User: A helical glutamate lies close to two antibody aspartates at this site, despite sharing their charge. The target is phosphoribosyl-ATP pyrophosphatase from Listeria monocytogenes serotype 4b.

Target sequence: MLNDLYEEIKLRKTQPREGSYTNYLFDKGLDKILKKVGEEATEVVIAAKNNEQELIAEVSDLTYHLLVLLAEQNIPLSKIQAELQNREGKLSTTRDRKEINDL

Starting antibody Fv: VH: EVQLVQSGAEVKKPGASVKVSCKASGYNIANHFTHWVRQAPGQGLEWIGGILLLLDMLIYRRKFQGRVTMTADTSTSTVYMELSSLRSEDTAVYYCARLHSKRLDYWGQGTLVTVSS VL: DVQVTQSPSSLSASVGDRVTITCRSSQSLSGLIGRKRLSWYLHKPGKAPQLLIYEASNRASGVPDRFSGSGSGTDFTLTISSLQPEDFATYYCMQIDDHQPTFGQGTKVEIK

Folding the sequences together gives this model.
């Protein structure tokens, strides 16, 4: 689902649409996108104090803007996924490795 | 059951200040922006600024920067807007409103501030 | 920086008429996935403004079915399908960017 959304966001760069908010963000550039990420993060904090449905909506808005940021910076979503997968092994267990000379 | 009740009408002279109160019930004022909006005679609605206690945020429209101060008292569930160096063009009805999910869903009844010499 | 412009500035209509008011934004208020950041308000002299429509098309609680909103991108419309006596008022669209509301200049709907 996030991969599909990310691909749709990238399509706005090559296939602009009149009146598109995503195109507006790309046209304004990095500083505007960063400002929106901060704004939506603030809305998540507020929504967490109010109700679940609003929290879901604001987390969705934040997620969208984070993906726009990645697309603006030409960072593939797969790099985020790889970073999180790399951490998963380090967070879940400590592995004991036997050296050959210990046999 | 959300309700916003504002202080009564005020008459002021040019150069004075006015402080309008907005008492909220039915929710925690710390967790929502409270915005202030005014309407001068024959004019449309004009945003003045907003306050969010949760994150210590104060946002004033540039036009009012330096003349407006917004504060709140959570113990009384009351938000205040003070406008200084009053001019005749500041004559307006002043409203407080709660921001909820990108919309102003509840409004105070309005406070008429008249500035005359 | 975001500006919204309403059209018309005023109109005269009779009870039962279909009324259409437009709001145009200087920049897009909707994205591919994002929520539309436009709302509509009704305001009568001596009364507080009343929320009618949020996110361009959702009726607020208690708002009659004759009020509807539509639009995307930069162009938005409020429609009153059959004007009632209590609907003679001034209508405002509002956008919000960076927690900062901006209202249109208003559309006064007057009795003909």
């Amino acid at each position: 689902m996030l991969n599909d959304l990310y691909e749709e966001i990238k399509l706005r760069k090559t296939q602009p649409r009149e009146g598109s908010y995503t195109n507006y963000l790309f046209d304004k550039g990095l500083d505007k996108i960063l400002k929106k990420v901060g704004e939506e993060a603030t809305e998540v904090v507020i929504a967490a104090k109010n109700n679940e449905q609003e929290l879901i909506a604001e987390v969705s808005d934040l997620t969208y803007h984070l993906l726009v940021l990645l697309a603006e910076q030409n960072i593939p979503l797969s790099k985020i996924q790889a970073e999180l997968q790399n951490r998963e092994g380090k967070l879940s267990t400590t592995r004991d490795r036997k050296e050959i000379n210990d046999l | 059951e959300v309700q916003l009740v504002q202080s009564g009408a005020e008459v002021k002279k040019p150069g004075a200040s006015v402080k309008v109160s907005c008492k909220a019930s039915g929710y925690n004022i710390a967790n929502h922006f409270t915005h202030w909006v005014r309407q001068a005679p024959g004019q449309g609605l004009e945003w003045i600024g907003g306050i969010l206690l949760l994150l210590d945020m104060l946002i004033y429209r540039r036009k009012f920067q330096g003349r407006v101060t917004m504060t709140a008292d959570t113990s009384t569930s009351t938000v205040y807007m003070e406008l200084s160096s009053l001019r005749s063009e500041d004559t307006a009805v002043y409203y407080c409103a709660r921001l909820h999910s990108k919309r102003l869903d509840y409004w105070g009844q309005g406070t008429l501030v008249t500035v005359s010499s | 920086d975001v500006q919204v412009t309403q059209s018309p500035s005023s109109l005269s209509a009779s009870v039962g008429d279909r009324v259409t008011i437009t709001c145009r934004s200087s920049q897009s208020l909707s994205g591919l996935i994002g929520r539309k950041r436009l709302s509509w308000y009704l305001h009568k002299p001596g009364k507080a403004p009343q929320l009618l429509i949020y996110e361009a098309s959702n009726r607020a609680s208690g708002v009659p079915d004759r009020f509807s909103g539509s639009g995307s991108g930069t162009d938005f419309t409020l429609t009153i399908s059959s004007l009632q006596p209590e609907d003679f008022a001034t209508y405002y669209c509002m956008q919000i960017d960076d927690h900062q509301p901006t209202f249109g200049q208003g559309t006064k709907v007057e009795i003909k």

Advisor: That is E39. Every structure and outcome here is computed, not measured. H: and L: mark the binder's heavy and light chains, target residues are unprefixed, and numbering is sequential along each chain. Each mutant builds on the best design so far, and only improvements carry forward.

User: In CDR-L1, L:I33 rests against L5. Is the L:I33F mutant a stronger binder?

Advisor: Slightly stronger in prediction, so it is kept. The ring only grazes D61, but L:L32 gains packing against Y21 and D61, so the benefit may be indirect.

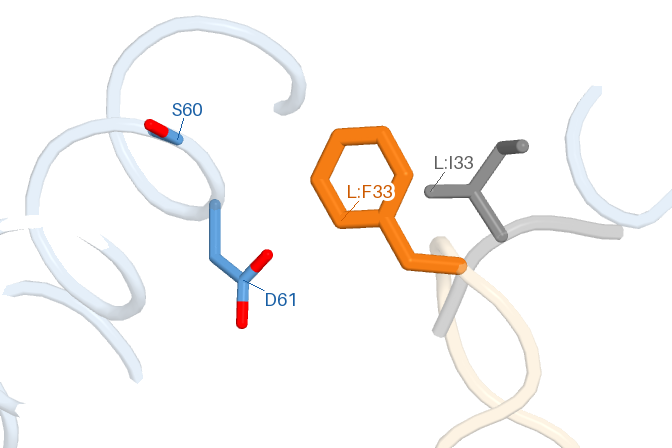
L:I33F near S60 and D61, with the old side chain gray, the new orange and target residues blue. Here and below, any dashes link polar atoms that lie close in one sampled model; only those that persist from model to model count as bonds in the text.

User: L:G31 brushes Y21, and L:F33 brushes D61. Is the effect of L:G31N with L:F33Y positive, negative or null?

Advisor: About null, as modelled. The asparagine meets Y21 and hydrogen-bonds to D61, while the tyrosine reaches L5. Losses elsewhere may offset these gains.

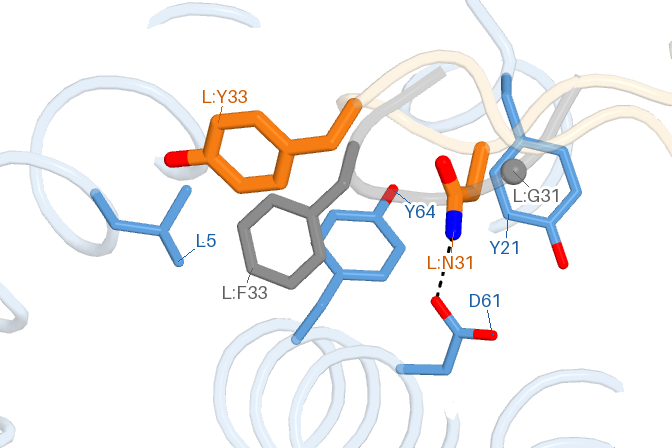
L:G31N and L:F33Y with L5, Y21, D61 and Y64.

User: H:F33 in CDR-H1 contacts I46, and L:R37 sits near like-charged K32 and K36. Does the H:F33W, L:R37P mutant bind less well?

Advisor: No, it is predicted to bind about as well. Tryptophan skims I46 and proline makes no lasting contact, perhaps trading packing for less repulsion.

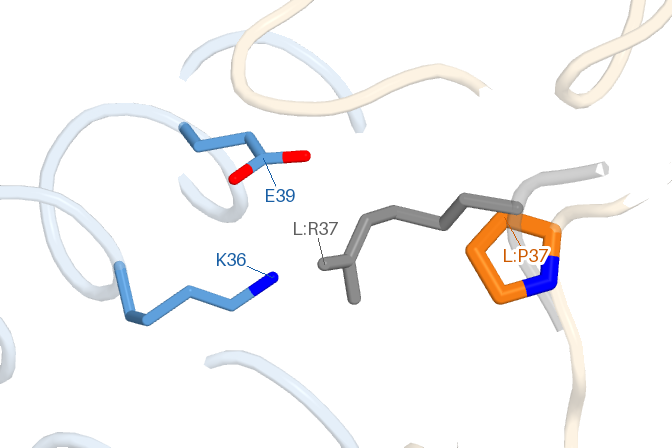
L:R37P with K36 and E39.

User: L:L32 lies against Y21, D61 and Y64. Does L:L32G compromise binding?

Advisor: No, its predicted binding matches the best design so far. Glycine hardly reaches the tyrosines, suggesting the leucine's packing is dispensable.

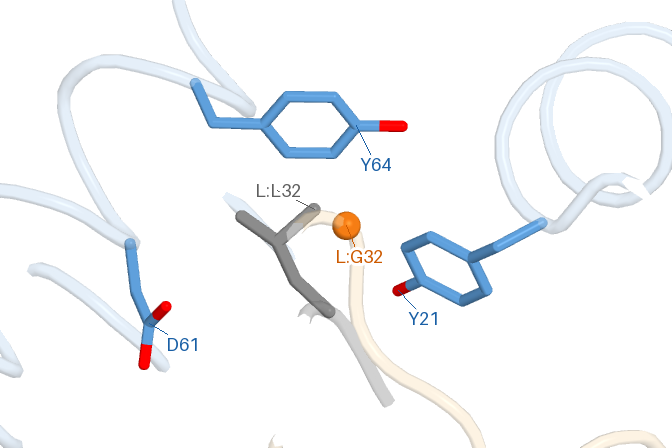
L:L32G with Y21, D61 and Y64.

User: H:F33 touches I46, and H:H100 in CDR-H3 hydrogen-bonds to E54. Do H:F33I and H:H100N leave binding increased, decreased or unchanged?

Advisor: Decreased, in the prediction. Neither replacement keeps a steady contact, and either loss could be responsible.

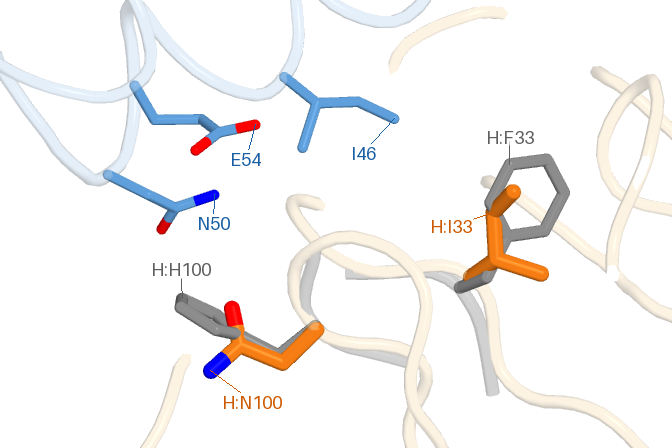
H:F33I and H:H100N with I46, N50 and E54.

User: H:L55 in CDR-H2 covers T42 and V45. What happens with H:L55M?

Advisor: Predicted binding stays put. Methionine covers the same residues, so either hydrophobic side chain seems to fit.

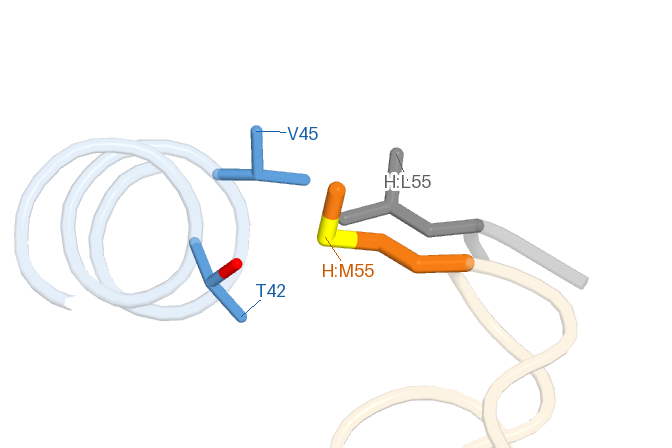
H:L55M with T42 and V45.

User: L:L32 contacts Y21, D61 and Y64. L:H99 in CDR-L3 touches E39 and T42 and hydrogen-bonds to E43. Is the L:L32M, L:H99Q mutant stronger?

Advisor: No, it is predicted to be weaker. The new residues keep those contacts except D61 and E43. L:R35 also loses its D61 salt bridge, and neither edit can be singled out.

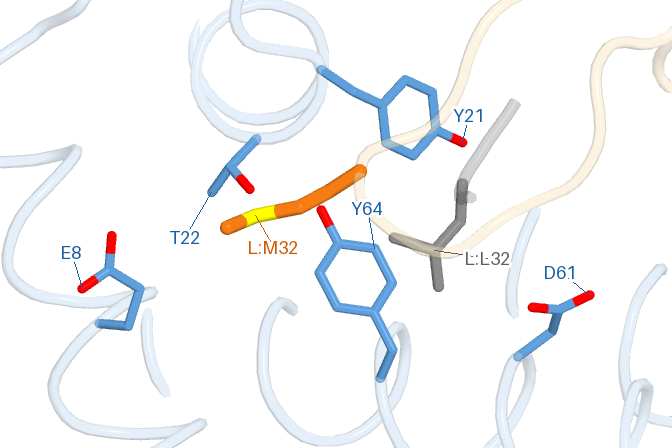
L:L32M with Y21, D61 and Y64.

User: H:H32 grazes N50, while L:D98 bonds to E39 through backbone despite their like charges. What is the effect of H:H32N with L:D98Y?

Advisor: The computed effect is null. Asparagine still grazes N50, and tyrosine keeps the bond while leaning on K35 and E39, so this aspartate appears replaceable.

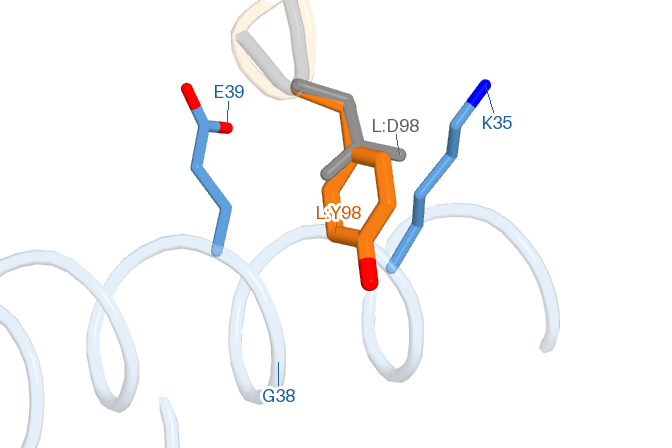
L:D98Y with K35, G38 and E39.

User: L:S30 skims Y21, and L:H99 meets E39, T42 and E43. Does L:S30W with L:H99Y bind less well?

Advisor: No, about as well, as modelled. Tryptophan lies against G19 and Y21, and tyrosine hydrogen-bonds to E43 and the E39 backbone. H:F33 loses its I46 packing, possibly cancelling any gain.

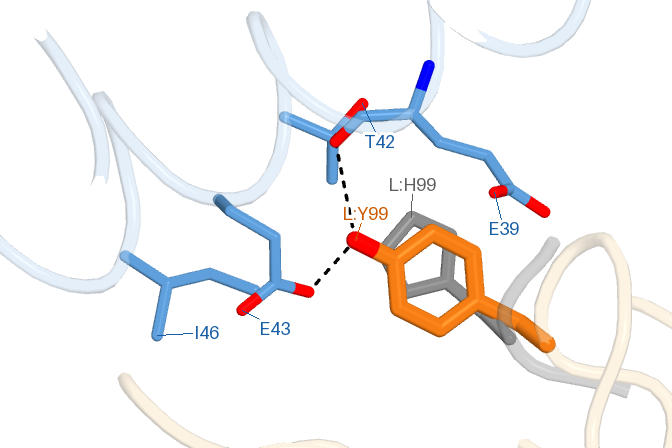
L:H99Y with E39, T42, E43 and I46.

User: L:D98 and L:H99 both contact E39. Does L:D98K with L:H99Y compromise binding?

Advisor: Yes, the predicted loss is large, and no reliable pose emerges. Since L:H99Y is tolerated alongside L:S30W, suspicion falls on the lysine, which K35 might repel.

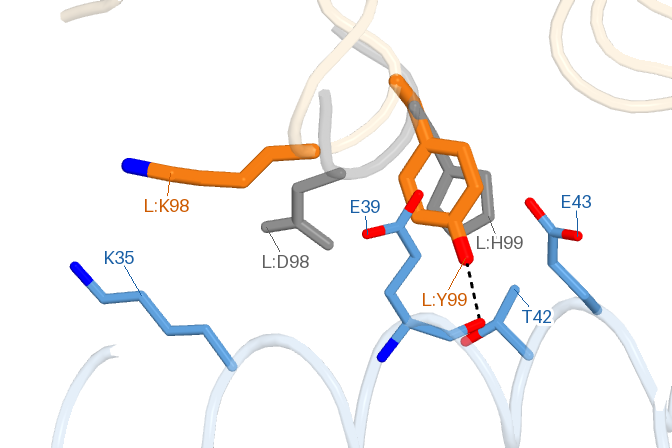
L:D98K and L:H99Y with K35, E39, T42 and E43.

User: H:H32 brushes N50, and L:L32 touches Y21, D61 and Y64. How would you classify H:H32T with L:L32V?

Advisor: Predicted binding is unchanged. Threonine makes no steady contact, while valine keeps the leucine's partners and adds H65. Both positions seem permissive.

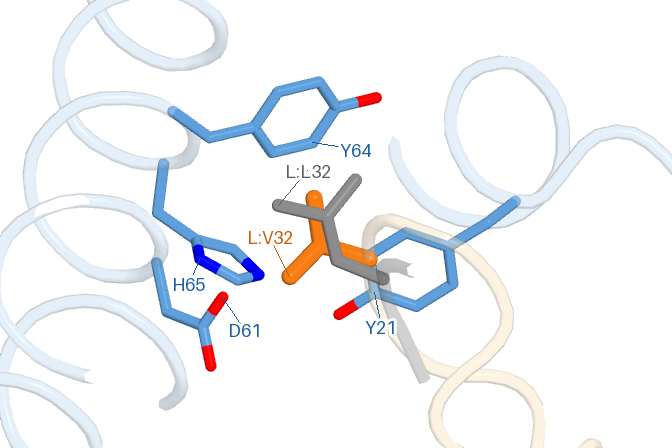
L:L32V with Y21, D61, Y64 and H65.

User: L:Q27 grazes Y24 and K32, and L:D97, near E39, forms a salt bridge with K32. What happens with L:Q27F and L:D97K?

Advisor: Predicted binding decreases. The pose shifts, phenylalanine finds no stable partner, and lysine lands near K36. Charge reversal is a plausible cause, though it is not isolated.

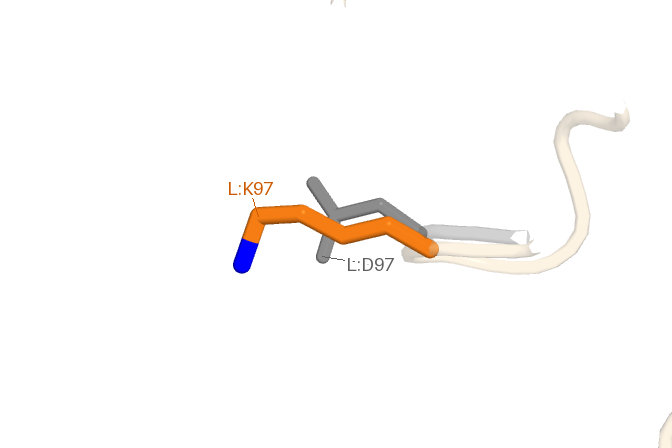
L:D97K, with no target residue close enough to draw.

User: L:L32 contacts Y21, D61 and Y64, and L:H99 bonds to E43. Is the L:L32G, L:H99F mutant stronger?

Advisor: No, equivalent in prediction. Glycine makes only glancing contacts, and phenylalanine covers E39, T42 and E43, suggesting ring packing can replace the hydrogen bond.

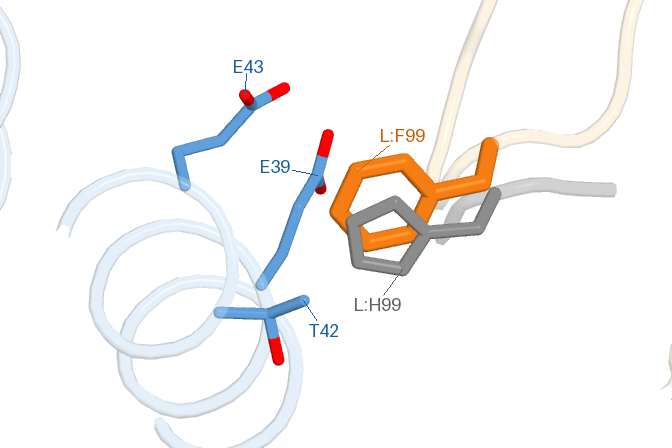
L:H99F with E39, T42 and E43.

User: L:S30 and L:F33 lightly touch Y21 and D61, respectively. Is the effect of L:S30G with L:F33Y positive, negative or null?

Advisor: Positive for predicted affinity, so both carry forward. Glycine still skims Y21, while tyrosine nestles against L5, E8 and Y64. L:F33Y brings no gain when paired with L:G31N, so glycine's flexibility may help seat the ring.

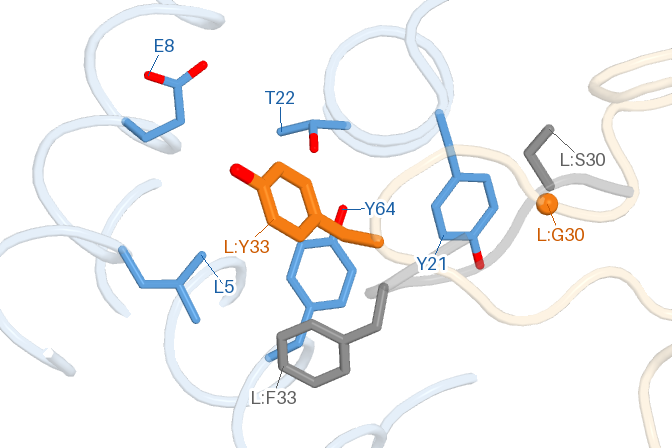
L:S30G and L:F33Y with L5, E8, Y21 and Y64.

User: L:G31 just reaches Y21. Does L:G31N alone bind less well than the best design so far?

Advisor: Yes, less well, as computed. Asparagine touches S20 and Y21 and bonds to the G19 backbone. These added contacts do not explain the decline.

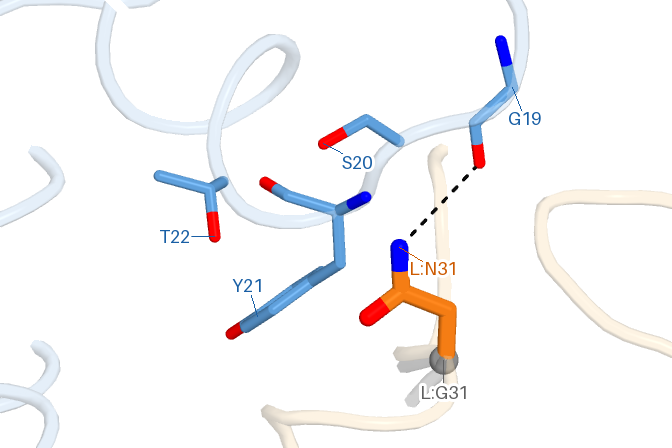
L:G31N with G19, S20, Y21 and T22.

User: L:R37, near K36, now forms salt bridges with E39, E40 and E43, and L:H99 covers E39, T42 and E43. Does L:R37P with L:H99F compromise binding?

Advisor: Slightly, the prediction says. Phenylalanine adds I46, but proline gives up the bridges. That may be why L:R37P looks costlier than when the arginine lacks them.

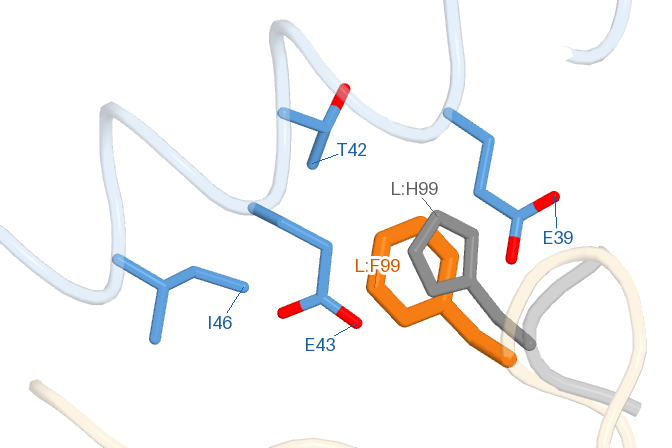
L:H99F with E39, T42, E43 and I46.

User: L:G31 grazes Y21, and L:G34 grazes Y21 and Y64. How would you classify L:G31N with L:G34V?

Advisor: Predicted binding is slightly increased, and both edits stay. Valine fits against Y21, Y64 and H65, while asparagine touches Y21 and hydrogen-bonds to T22 and Y64. Since L:G31N alone hurts, valine apparently makes the difference, perhaps by also repositioning the asparagine.

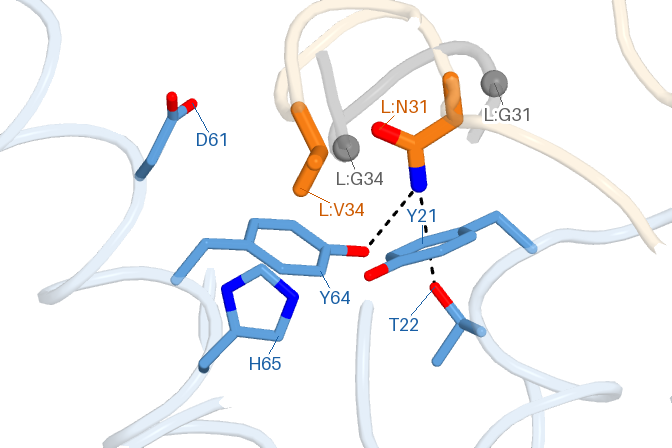
L:G31N and L:G34V with Y21, T22, Y64 and H65.

User: Which design is best overall?

Advisor: The one carrying L:S30G, L:G31N, L:I33Y and L:G34V, all in CDR-L1. It is predicted to bind far better than the start, with moderate confidence in the interface.

Final sequence: VH: EVQLVQSGAEVKKPGASVKVSCKASGYNIANHFTHWVRQAPGQGLEWIGGILLLLDMLIYRRKFQGRVTMTADTSTSTVYMELSSLRSEDTAVYYCARLHSKRLDYWGQGTLVTVSS VL: DVQVTQSPSSLSASVGDRVTITCRSSQSLGNLYVRKRLSWYLHKPGKAPQLLIYEASNRASGVPDRFSGSGSGTDFTLTISSLQPEDFATYYCMQIDDHQPTFGQGTKVEIK

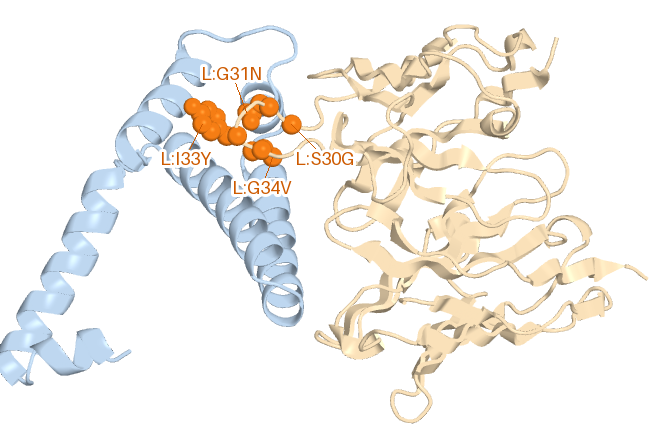
The final complex, with the target pale blue, the binder pale orange and changed side chains as orange spheres.

User: What does this target want from a binder?

Advisor: The predictions favor a CDR-L1 fitted around Y21 and Y64. That means aromatic L:Y33, paired with flexible L:G30, reaching L5 and bonding to E8, and compact, hydrophobic L:V34 accompanying polar L:N31.

Elsewhere, the favored design keeps hydrophobic H:F33, H:L52, H:L54 and H:L55 over the patch formed by T42, V45 and I46. Positive H:K102, L:R35 and L:R37 face the acidic cluster of E39, E40, E58 and D61, while negative L:D97 and L:D98 face K32, K35 and K36. A ring suits the L:H99 position, and the L:L32 position tolerates smaller residues.

The predictions disfavor L:G31N on its own. On the evidence of paired edits, they also argue against losing the H:F33 and H:H100 contacts together, removing L:R37 once it forms salt bridges, and replacing either CDR-L3 aspartate with lysine.